# A helical minibinder against a DUF1643 protein

The starting design is a 66-residue helical minibinder that lays its first two helices against a DUF1643 domain-containing protein. Whether a mutation strengthens binding, weakens it or leaves it alone is decided by computation, and the structures too are computed rather than measured.

Target sequence: MDLHDPGGKVRRRLAADVVSAAGFSACRRWRWWLERRWDGAPLGSPGPGVVIGMNPSVADETADDPTVAGVMWRARHLWGLPGLIMLNAFAYRATDKLRLLEVDDPVGVENDATIVRLCQGAPLVVAAWGQPPKSLAARGPAVAAMLAGAGVHLMCFGRNADGSPKHPLYQRKDAALVPY

Starting design: QPLTADEAMGIFLDLLSEMIDKFVEKYGEDKSDEFEEYLEKNEEKLMSLPEEDFEKFLDELAEEIQ

Here is the predicted structure of the unmutated complex.
Amino acid sequence: MDLHDPGGKVRRRLAADVVSAAGFSACRRWRWWLERRWDGAPLGSPGPGVVIGMNPSVADETADDPTVAGVMWRARHLWGLPGLIMLNAFAYRATDKLRLLEVDDPVGVENDATIVRLCQGAPLVVAAWGQPPKSLAARGPAVAAMLAGAGVHLMCFGRNADGSPKHPLYQRKDAALVPY
Amino acid sequence: QPLTADEAMGIFLDLLSEMIDKFVEKYGEDKSDEFEEYLEKNEEKLMSLPEEDFEKFLDELAEEIQ
């Protein structure tokens, strides 16, 4: 039973040819990773690209939210990838980023190790976490530094004025990726 | 038949691209951060918006960012 309520958002059905798995904390309040595949290979096989968002919303292994659906569409139809792995700067599940301030550890204990592990194997890693709440603004640079130290090259949709990478949902359909 | 998330997202991205084009034409690219911020604050409304209400949404956006 999932006792955590991330907030109200419309959940959408996955396409029939999409398979998925997710990693959660035991209490399911933190989502470490979400994988989608559409190439018929077993989950966990090499190939998926990685997108690193702000924090998980309502998406899980059975349903999408707008952010995951948008990056999945791009991965599938523009980037030519066989799958997608969603990671987040903060693993705490909430539909409103300000709710990250309501918990002691919105990053989550397994999140850094998960990010490094899954990004090192990926053919594409996109930084897309946007602007965190002001009091948590150090997290984005920390993720970027950690991945640079691990030899991971980051792409993005562009930078906000404060240098953070743009959020993926609000980008043109044909938006190109550039180095981050 | 109801749209899958994949089909609905493709349609949404087309509409979003059109909305961005109209915004940039009217207000210039230097207001893009304000536009994205408005969309973020109004995500639920945007994702449930019927196509026939699209222009009304843009008019509300224009009032908010002025």

Binder helix 1 runs from the target helix bearing Ala69, Trp73 and His77 to the target loop spanning Leu169 to Lys173. Helix 2 packs on target Pro66, Leu169 and Tyr170, and its glutamates pair with target lysines. Each design below is made from, and compared with, the best so far, called the working design. Mutations are always in the binder.

## The two helices and the target's Leu169–Lys173 loop

What does Glu43→Asp do, shortening a side chain that pairs with target Lys9 and rests on Leu169?

Prediction: Computed binding holds level, and the working design stays. Aspartate keeps the salt bridge and leans on target Tyr170 instead, so either acid appears to serve.

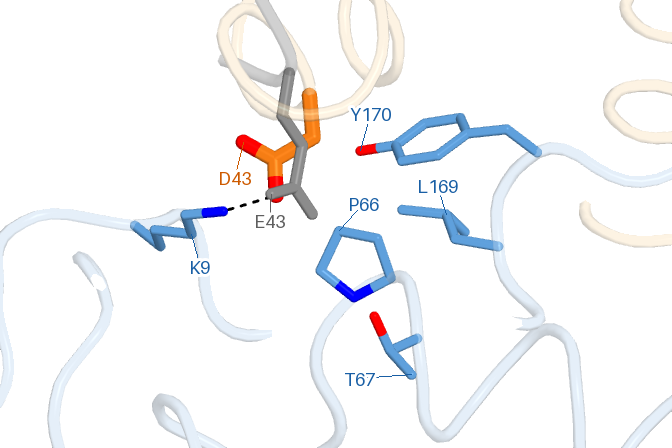
Glu43→Asp near target Lys9, Leu169 and Tyr170, with the old side chain gray, the new one orange and target residues blue. The close-ups each come from a single predicted structure, whose polar contacts are dashed; the text goes by what most predictions agree on, which may be fewer bonds.

What about Phe12→Arg with Ser17→Leu? Phe12 only grazes target Leu169, while Ser17 hydrogen-bonds to the backbone of target Lys173.

Prediction: The pair is predicted to diminish binding greatly, and no reliable pose emerges. Leucine cannot make serine's side-chain hydrogen bond, and arginine may disturb the binder's own packing. Either could be responsible.

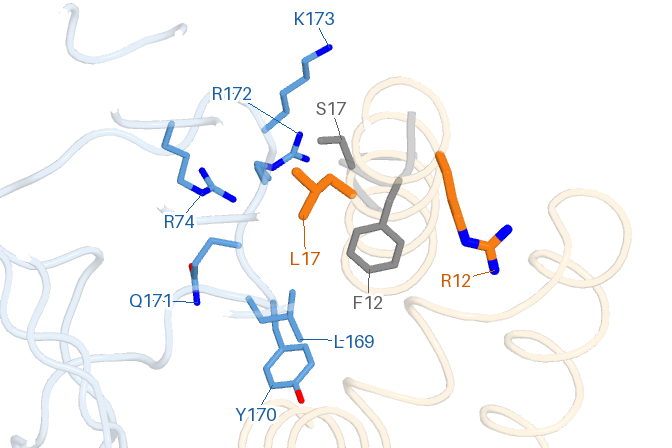
Ser17→Leu and Phe12→Arg, laid onto the earlier pose beside target Arg74 and Leu169 to Lys173.

How does Asp6→Ser fare with Leu39→Val? Asp6 packs on and hydrogen-bonds to target His77, and Leu39 lies against target Tyr170.

Prediction: The modelled interaction gets weaker. Ser6 still bonds to His77 and adds a backbone hydrogen bond to target Trp73, while Val39 still touches Tyr170. Packing on His77 is lost, however, and both smaller side chains may cover their partners less well.

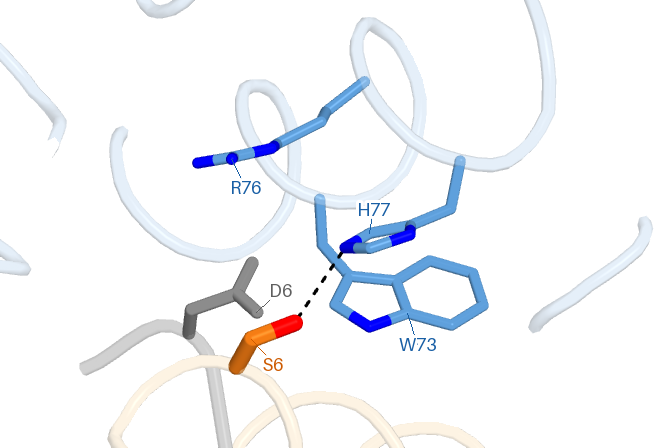
Asp6→Ser beside target Trp73, Arg76 and His77.

## The start of helix 1 and the acids of helix 2

What follows from Ala5→Leu, where alanine only brushes target Arg13?

Prediction: Computed binding goes up, and this becomes the working design. Leu5 packs on target Asp64 and Ala69, and its backbone hydrogen-bonds to that of Arg13. Binder Ala8 and Phe12 gain packing on target Arg12 and Leu3 respectively, while binder Glu43 trades its salt bridge for a hydrogen bond to target Tyr170. The larger hydrophobic side chain probably fills space that alanine leaves empty.

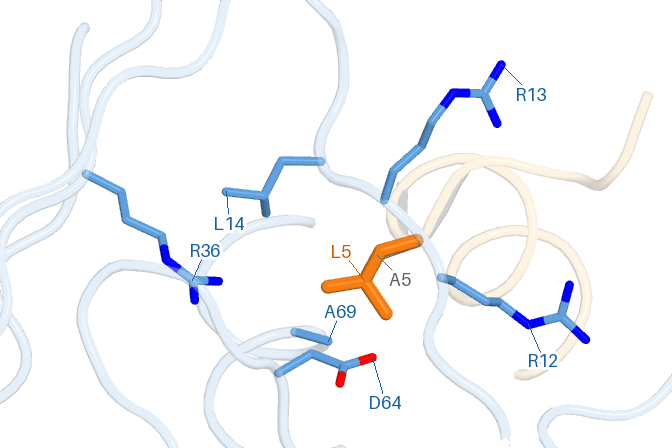
Ala5→Leu among target Arg12, Arg13, Asp64 and Ala69.

What happens with Glu40→Lys, reversing a charge that now rests on target Tyr170?

Prediction: This mutation is predicted to diminish binding. Lysine still packs on Tyr170, but binder Glu43 and Leu46 lose, respectively, a hydrogen bond and packing with that residue. A positive charge plausibly sits poorly on a helix facing several target lysines.

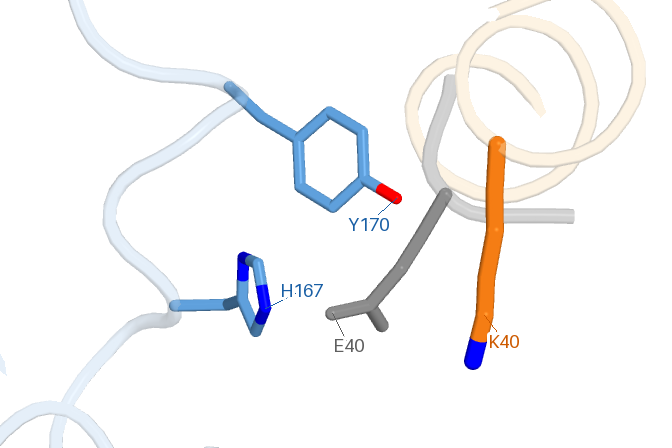
Glu40→Lys beside target His167 and Tyr170.

And Glu40→Arg together with Ala8→Gly? Glu40 touches target Tyr170, and Ala8 packs on target Arg12.

Prediction: Computed binding goes down. The pose shifts, Arg40 hydrogen-bonds to target Asn55, Gly8 makes no lasting contact, and binder Leu5 loses its backbone bond to target Arg13. The positive charge may again be at fault, though glycine also tends to loosen a helix.

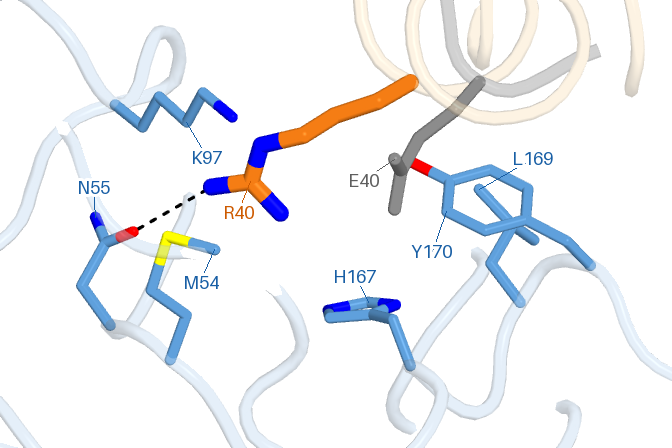
Glu40→Arg near target Asn55, Lys97 and Tyr170.

What comes of Leu3→Ile plus Asp6→Gln? Binder Leu3 skims target Met1, Arg12 and Arg13, while Asp6 holds target His77.

Prediction: The result is a weaker modelled interaction. Ile3 gains a backbone bond to target Arg11. Gln6 leaves His77 to bond with the backbone of target Ala69 and pack on Met72 and Trp73. Several contacts that arrived with Leu5 disappear, and the new ones apparently fail to compensate.

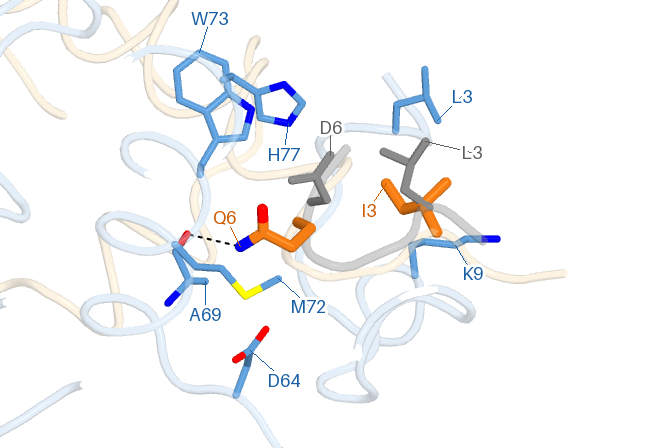
Asp6→Gln and Leu3→Ile, with target Ala69, Met72, Trp73 and His77 among the residues drawn.

What is the effect of Glu36→Lys, at a residue that forms a salt bridge with target Lys166?

Prediction: Computed binding drops, leaving the working design as it is. The new lysine packs on target Tyr170 but sits close to Lys166, so repulsion likely replaces attraction.

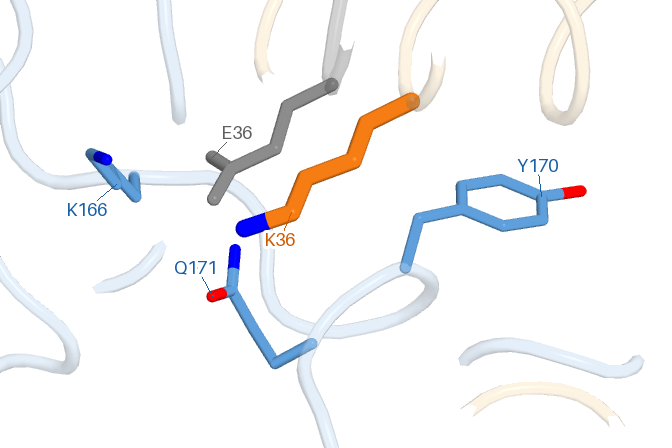
Glu36→Lys with target Lys166, Tyr170 and Gln171.

## Around target Leu169 and Trp73

What if Leu16→Gln is combined with Glu43→Met? Leu16 packs on target Tyr170, and Glu43 hydrogen-bonds to that tyrosine while touching both it and Leu169.

Prediction: The pair is predicted to boost binding greatly, and both mutations join Leu5 in the working design. In a shifted pose, Gln16 hydrogen-bonds to the backbone of target Leu169 and Gln171, and Met43 packs on target Pro66 and Leu169. Binder Leu5 gives up its hold on target Arg13 and Ala69. An amide suits exposed backbone and methionine suits a nonpolar patch, but this design cannot divide the credit.

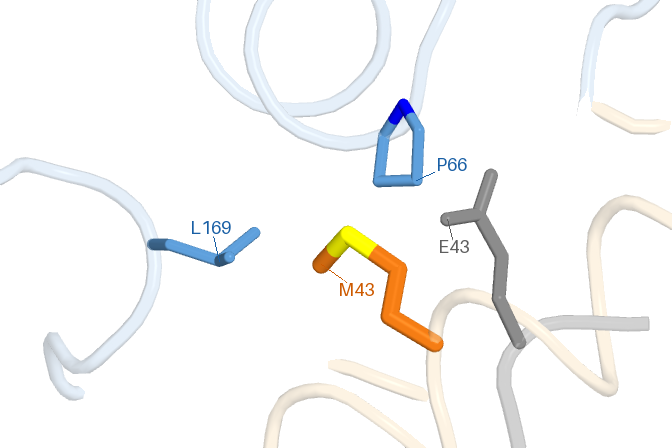
Glu43→Met by target Pro66 and Leu169, with the old binder laid onto the new pose.

Where do Asp6→Asn and Glu51→Lys lead? Asp6 now bonds to target His77 and, through the backbone, Trp73, while Glu51 lies at the fringe of target Arg12.

Prediction: Computed binding falls steeply, and the binder finds no dependable pose. One mutation removes a negative charge beside His77 and the other puts a positive one near Arg12. Either change, or both, may explain the loss.

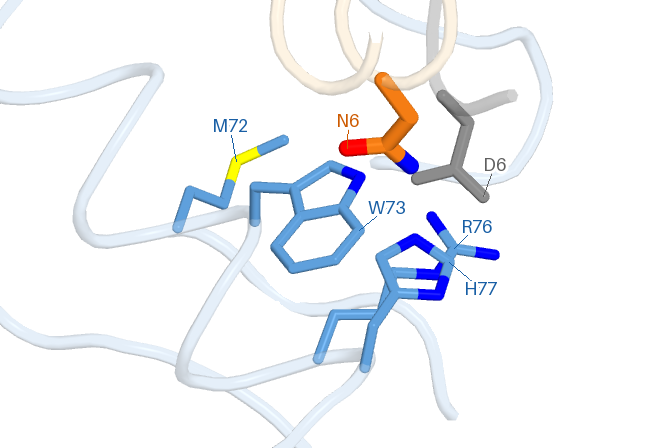
Asp6→Asn near target Met72, Trp73, Arg76 and His77.

What do Gln16→Tyr and Leu49→Gln do together? Gln16 bonds to the backbone of target Leu169 and Gln171, and Leu49 makes a backbone hydrogen bond to target Arg12.

Prediction: The modelled interaction gets much weaker. Gln49 keeps the bond to Arg12, whereas Tyr16 merely packs on target Tyr170. The lost hydrogen bonds at position 16 are the likelier cause, though position 49 may contribute.

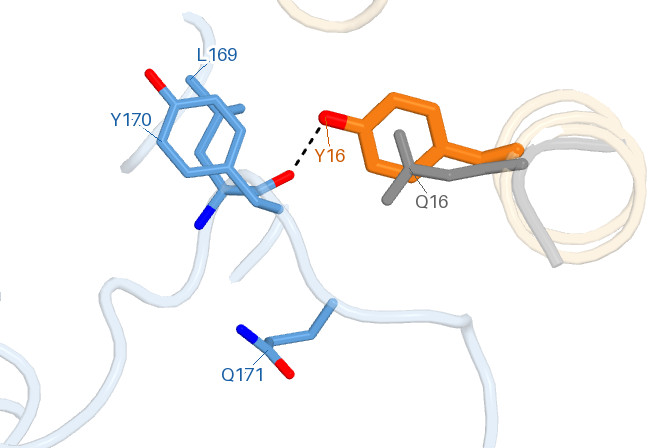
Gln16→Tyr against target Leu169, Tyr170 and Gln171.

And Gln16→Met alone, replacing the amide that bonds to that same target backbone?

Prediction: This one mutation is predicted to diminish binding sharply. Met16 packs on target Tyr170, the pose moves, and binder Met47 loses contact with target Arg12 and Asp64. Methionine is close to glutamine in size, which suggests that the amide's hydrogen bonds are what hold this arrangement. Like leucine and tyrosine here, it offers only packing.

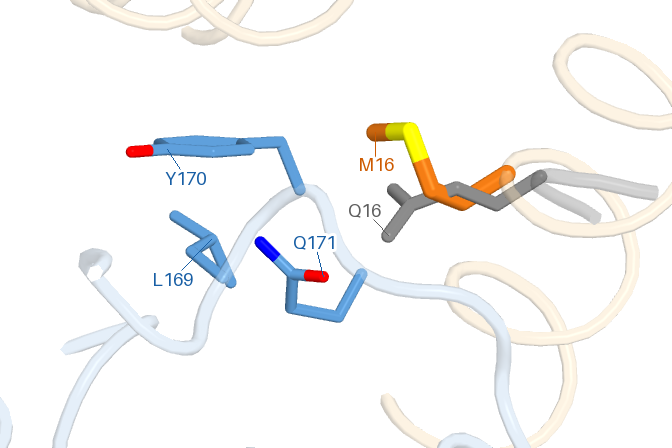
Gln16→Met beside target Leu169, Tyr170 and Gln171.

How does the binder respond to Gly10→Tyr with Leu39→Ala? Gly10 makes a backbone hydrogen bond to target Lys173, and Leu39 rests on target Tyr170.

Prediction: Computed binding goes down, although Tyr10 packs on target Trp73 and Lys173 and hydrogen-bonds to the latter. Ala39 still reaches Tyr170, so the contacts give no clear explanation. As with valine earlier, a smaller residue 39 may cost packing, but neither change is tested alone.

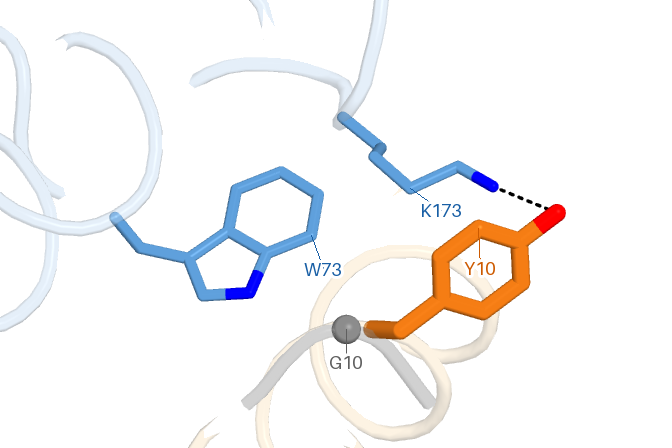
Gly10→Tyr next to target Trp73 and Lys173.

## Contacts near target Pro66, Arg12 and Lys166

What does Met43→Phe do at the patch where methionine packs on target Pro66 and Leu169?

Prediction: The modelled interaction is essentially unchanged, so Met43 stays. Phenylalanine covers the same two residues, suggesting that the patch accepts either a flexible or an aromatic hydrophobe.

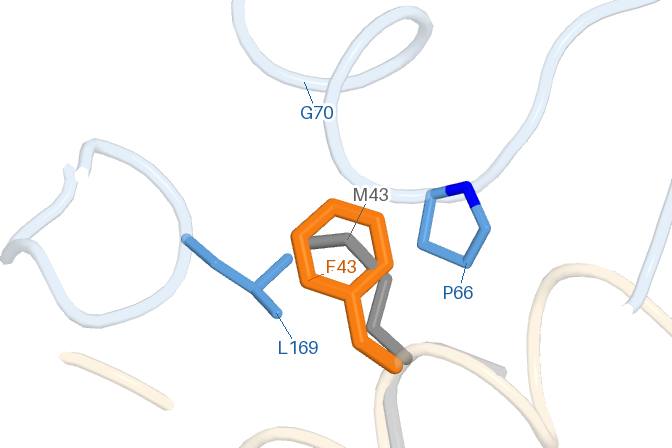
Met43→Phe with target Pro66, Gly70 and Leu169.

What about Leu5→Phe with Leu46→Val? Leu5 now packs on target Arg12, which Leu46 scarcely reaches.

Prediction: Computed binding stays about the same, and neither mutation is kept. Phe5 touches Arg12 and adds target Ala69, which binder Met9 lets go, while Val46 remains peripheral. One contact may simply replace another.

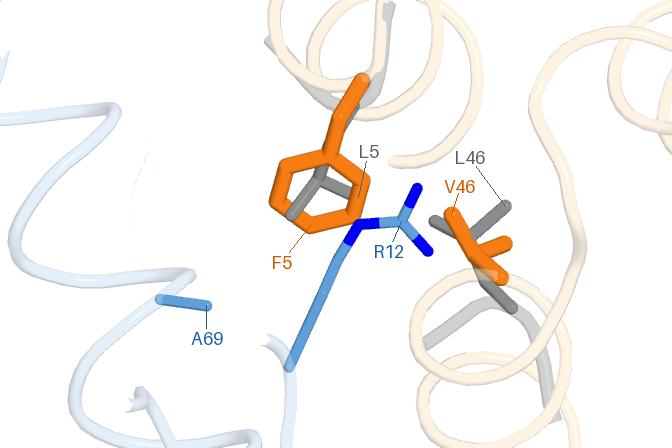
Leu5→Phe and Leu46→Val near target Arg12 and Ala69.

What happens when Asp30→Pro accompanies Glu40→Asp? Asp30, in a binder loop, pairs with target Lys166. Glu40 now pairs with target Lys9 and packs on Leu169.

Prediction: The modelled interaction becomes far weaker. Pro30 has no stable partner, and Asp40 instead packs on and hydrogen-bonds to target Tyr170. Losing both salt bridges is a plausible cause, and proline may also reshape the loop.

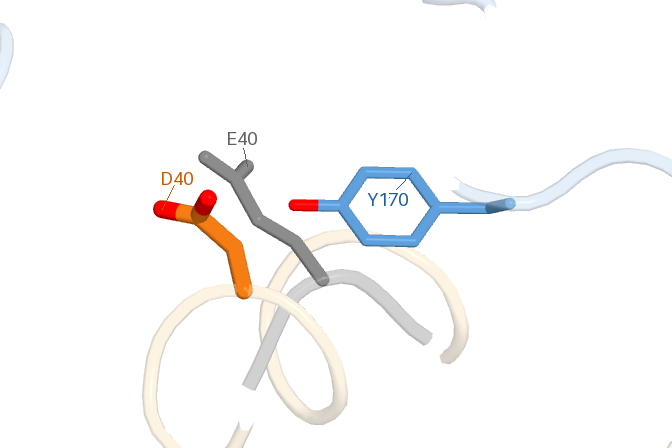
Glu40→Asp by target Tyr170, with the old binder laid onto the new pose.

How do Asp14→Glu and Met47→Phe fare? Asp14 forms a salt bridge with target Lys173. Met47 packs on target Asp64, Asp65, Pro66 and Ala69 and makes a backbone bond to Arg12.

Prediction: No real change in binding is predicted, and the working design stands. Glu14 keeps the salt bridge, and Phe47 extends its packing to target Val10, Arg11 and Arg12. Binder Gly10 and Met43 each lose a contact, perhaps offsetting the wider coverage.

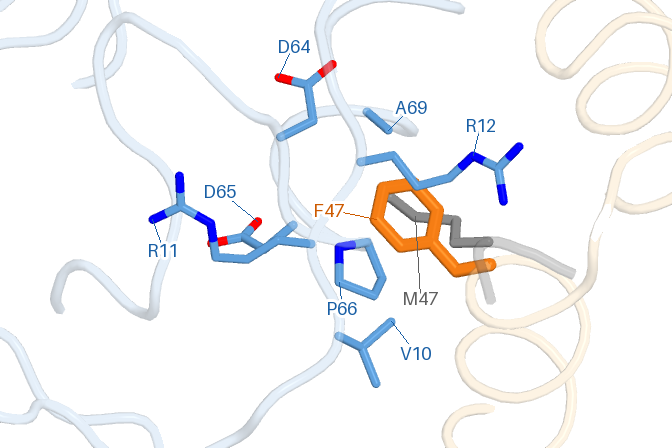
Met47→Phe amid target Val10 to Arg12, Asp64 to Pro66, and Ala69.

What results from Asp30→Glu with Leu46→Ile? Asp30 pairs with target Lys166, and Leu46 just grazes target Arg12.

Prediction: Computed binding goes down sharply. Neither new residue keeps a steady target contact, and binder Met43 comes off target Leu169. The salt bridge may depend on aspartate's shorter reach, or branched isoleucine may disturb helix 2.

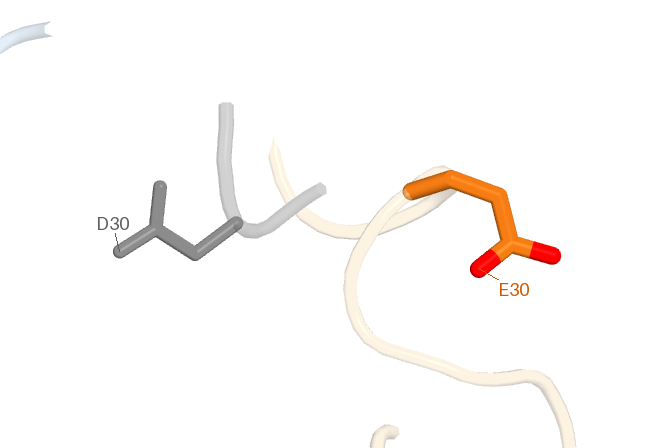
Asp30→Glu with the old binder laid onto the new pose and no target residue close enough to draw.

## What the target asks of a binder

The best design overall carries Ala5→Leu, Leu16→Gln and Glu43→Met. It is predicted to bind much more strongly than the start, with a confidently modelled interface.

Final design: QPLTLDEAMGIFLDLQSEMIDKFVEKYGEDKSDEFEEYLEKNMEKLMSLPEEDFEKFLDELAEEIQ

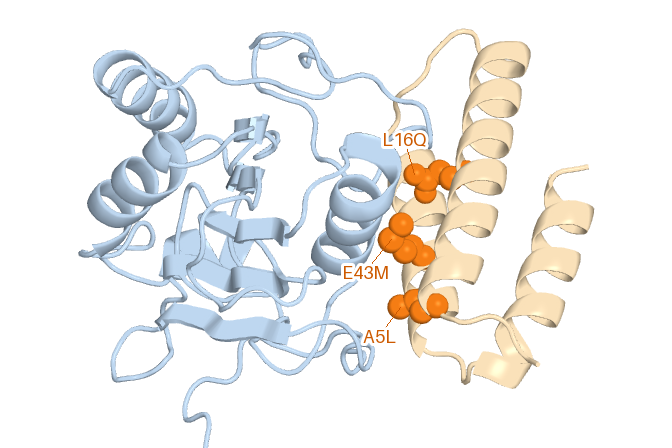
The whole final complex, with the target pale blue, the binder pale orange and the side chains that differ from the start as orange spheres.

Most clearly, the predictions favor glutamine at binder position 16, hydrogen-bonded to the backbone of target Leu169 and Gln171. They also favor sizeable hydrophobes at position 5, by target Arg12, and at 43 and 47, around target Pro66. Phenylalanine is tolerated at all three without a gain. Binder Met9, Leu13 and Ile20, never varied, supply further packing along helix 1.

Around this core, the predictions favor acids facing the target's basic residues: binder Asp6 at His77, aspartate or glutamate 14 at Lys173, Asp30 at Lys166 and Glu40 at Lys9. Binder Ser17 and Leu39 also look worth keeping, though the evidence for them, as for Asp6 and Asp30, comes only from paired mutations.

The predictions argue against positive charge at binder positions 36 and 40, and against trading the hydrogen bonds of Gln16 for packing alone.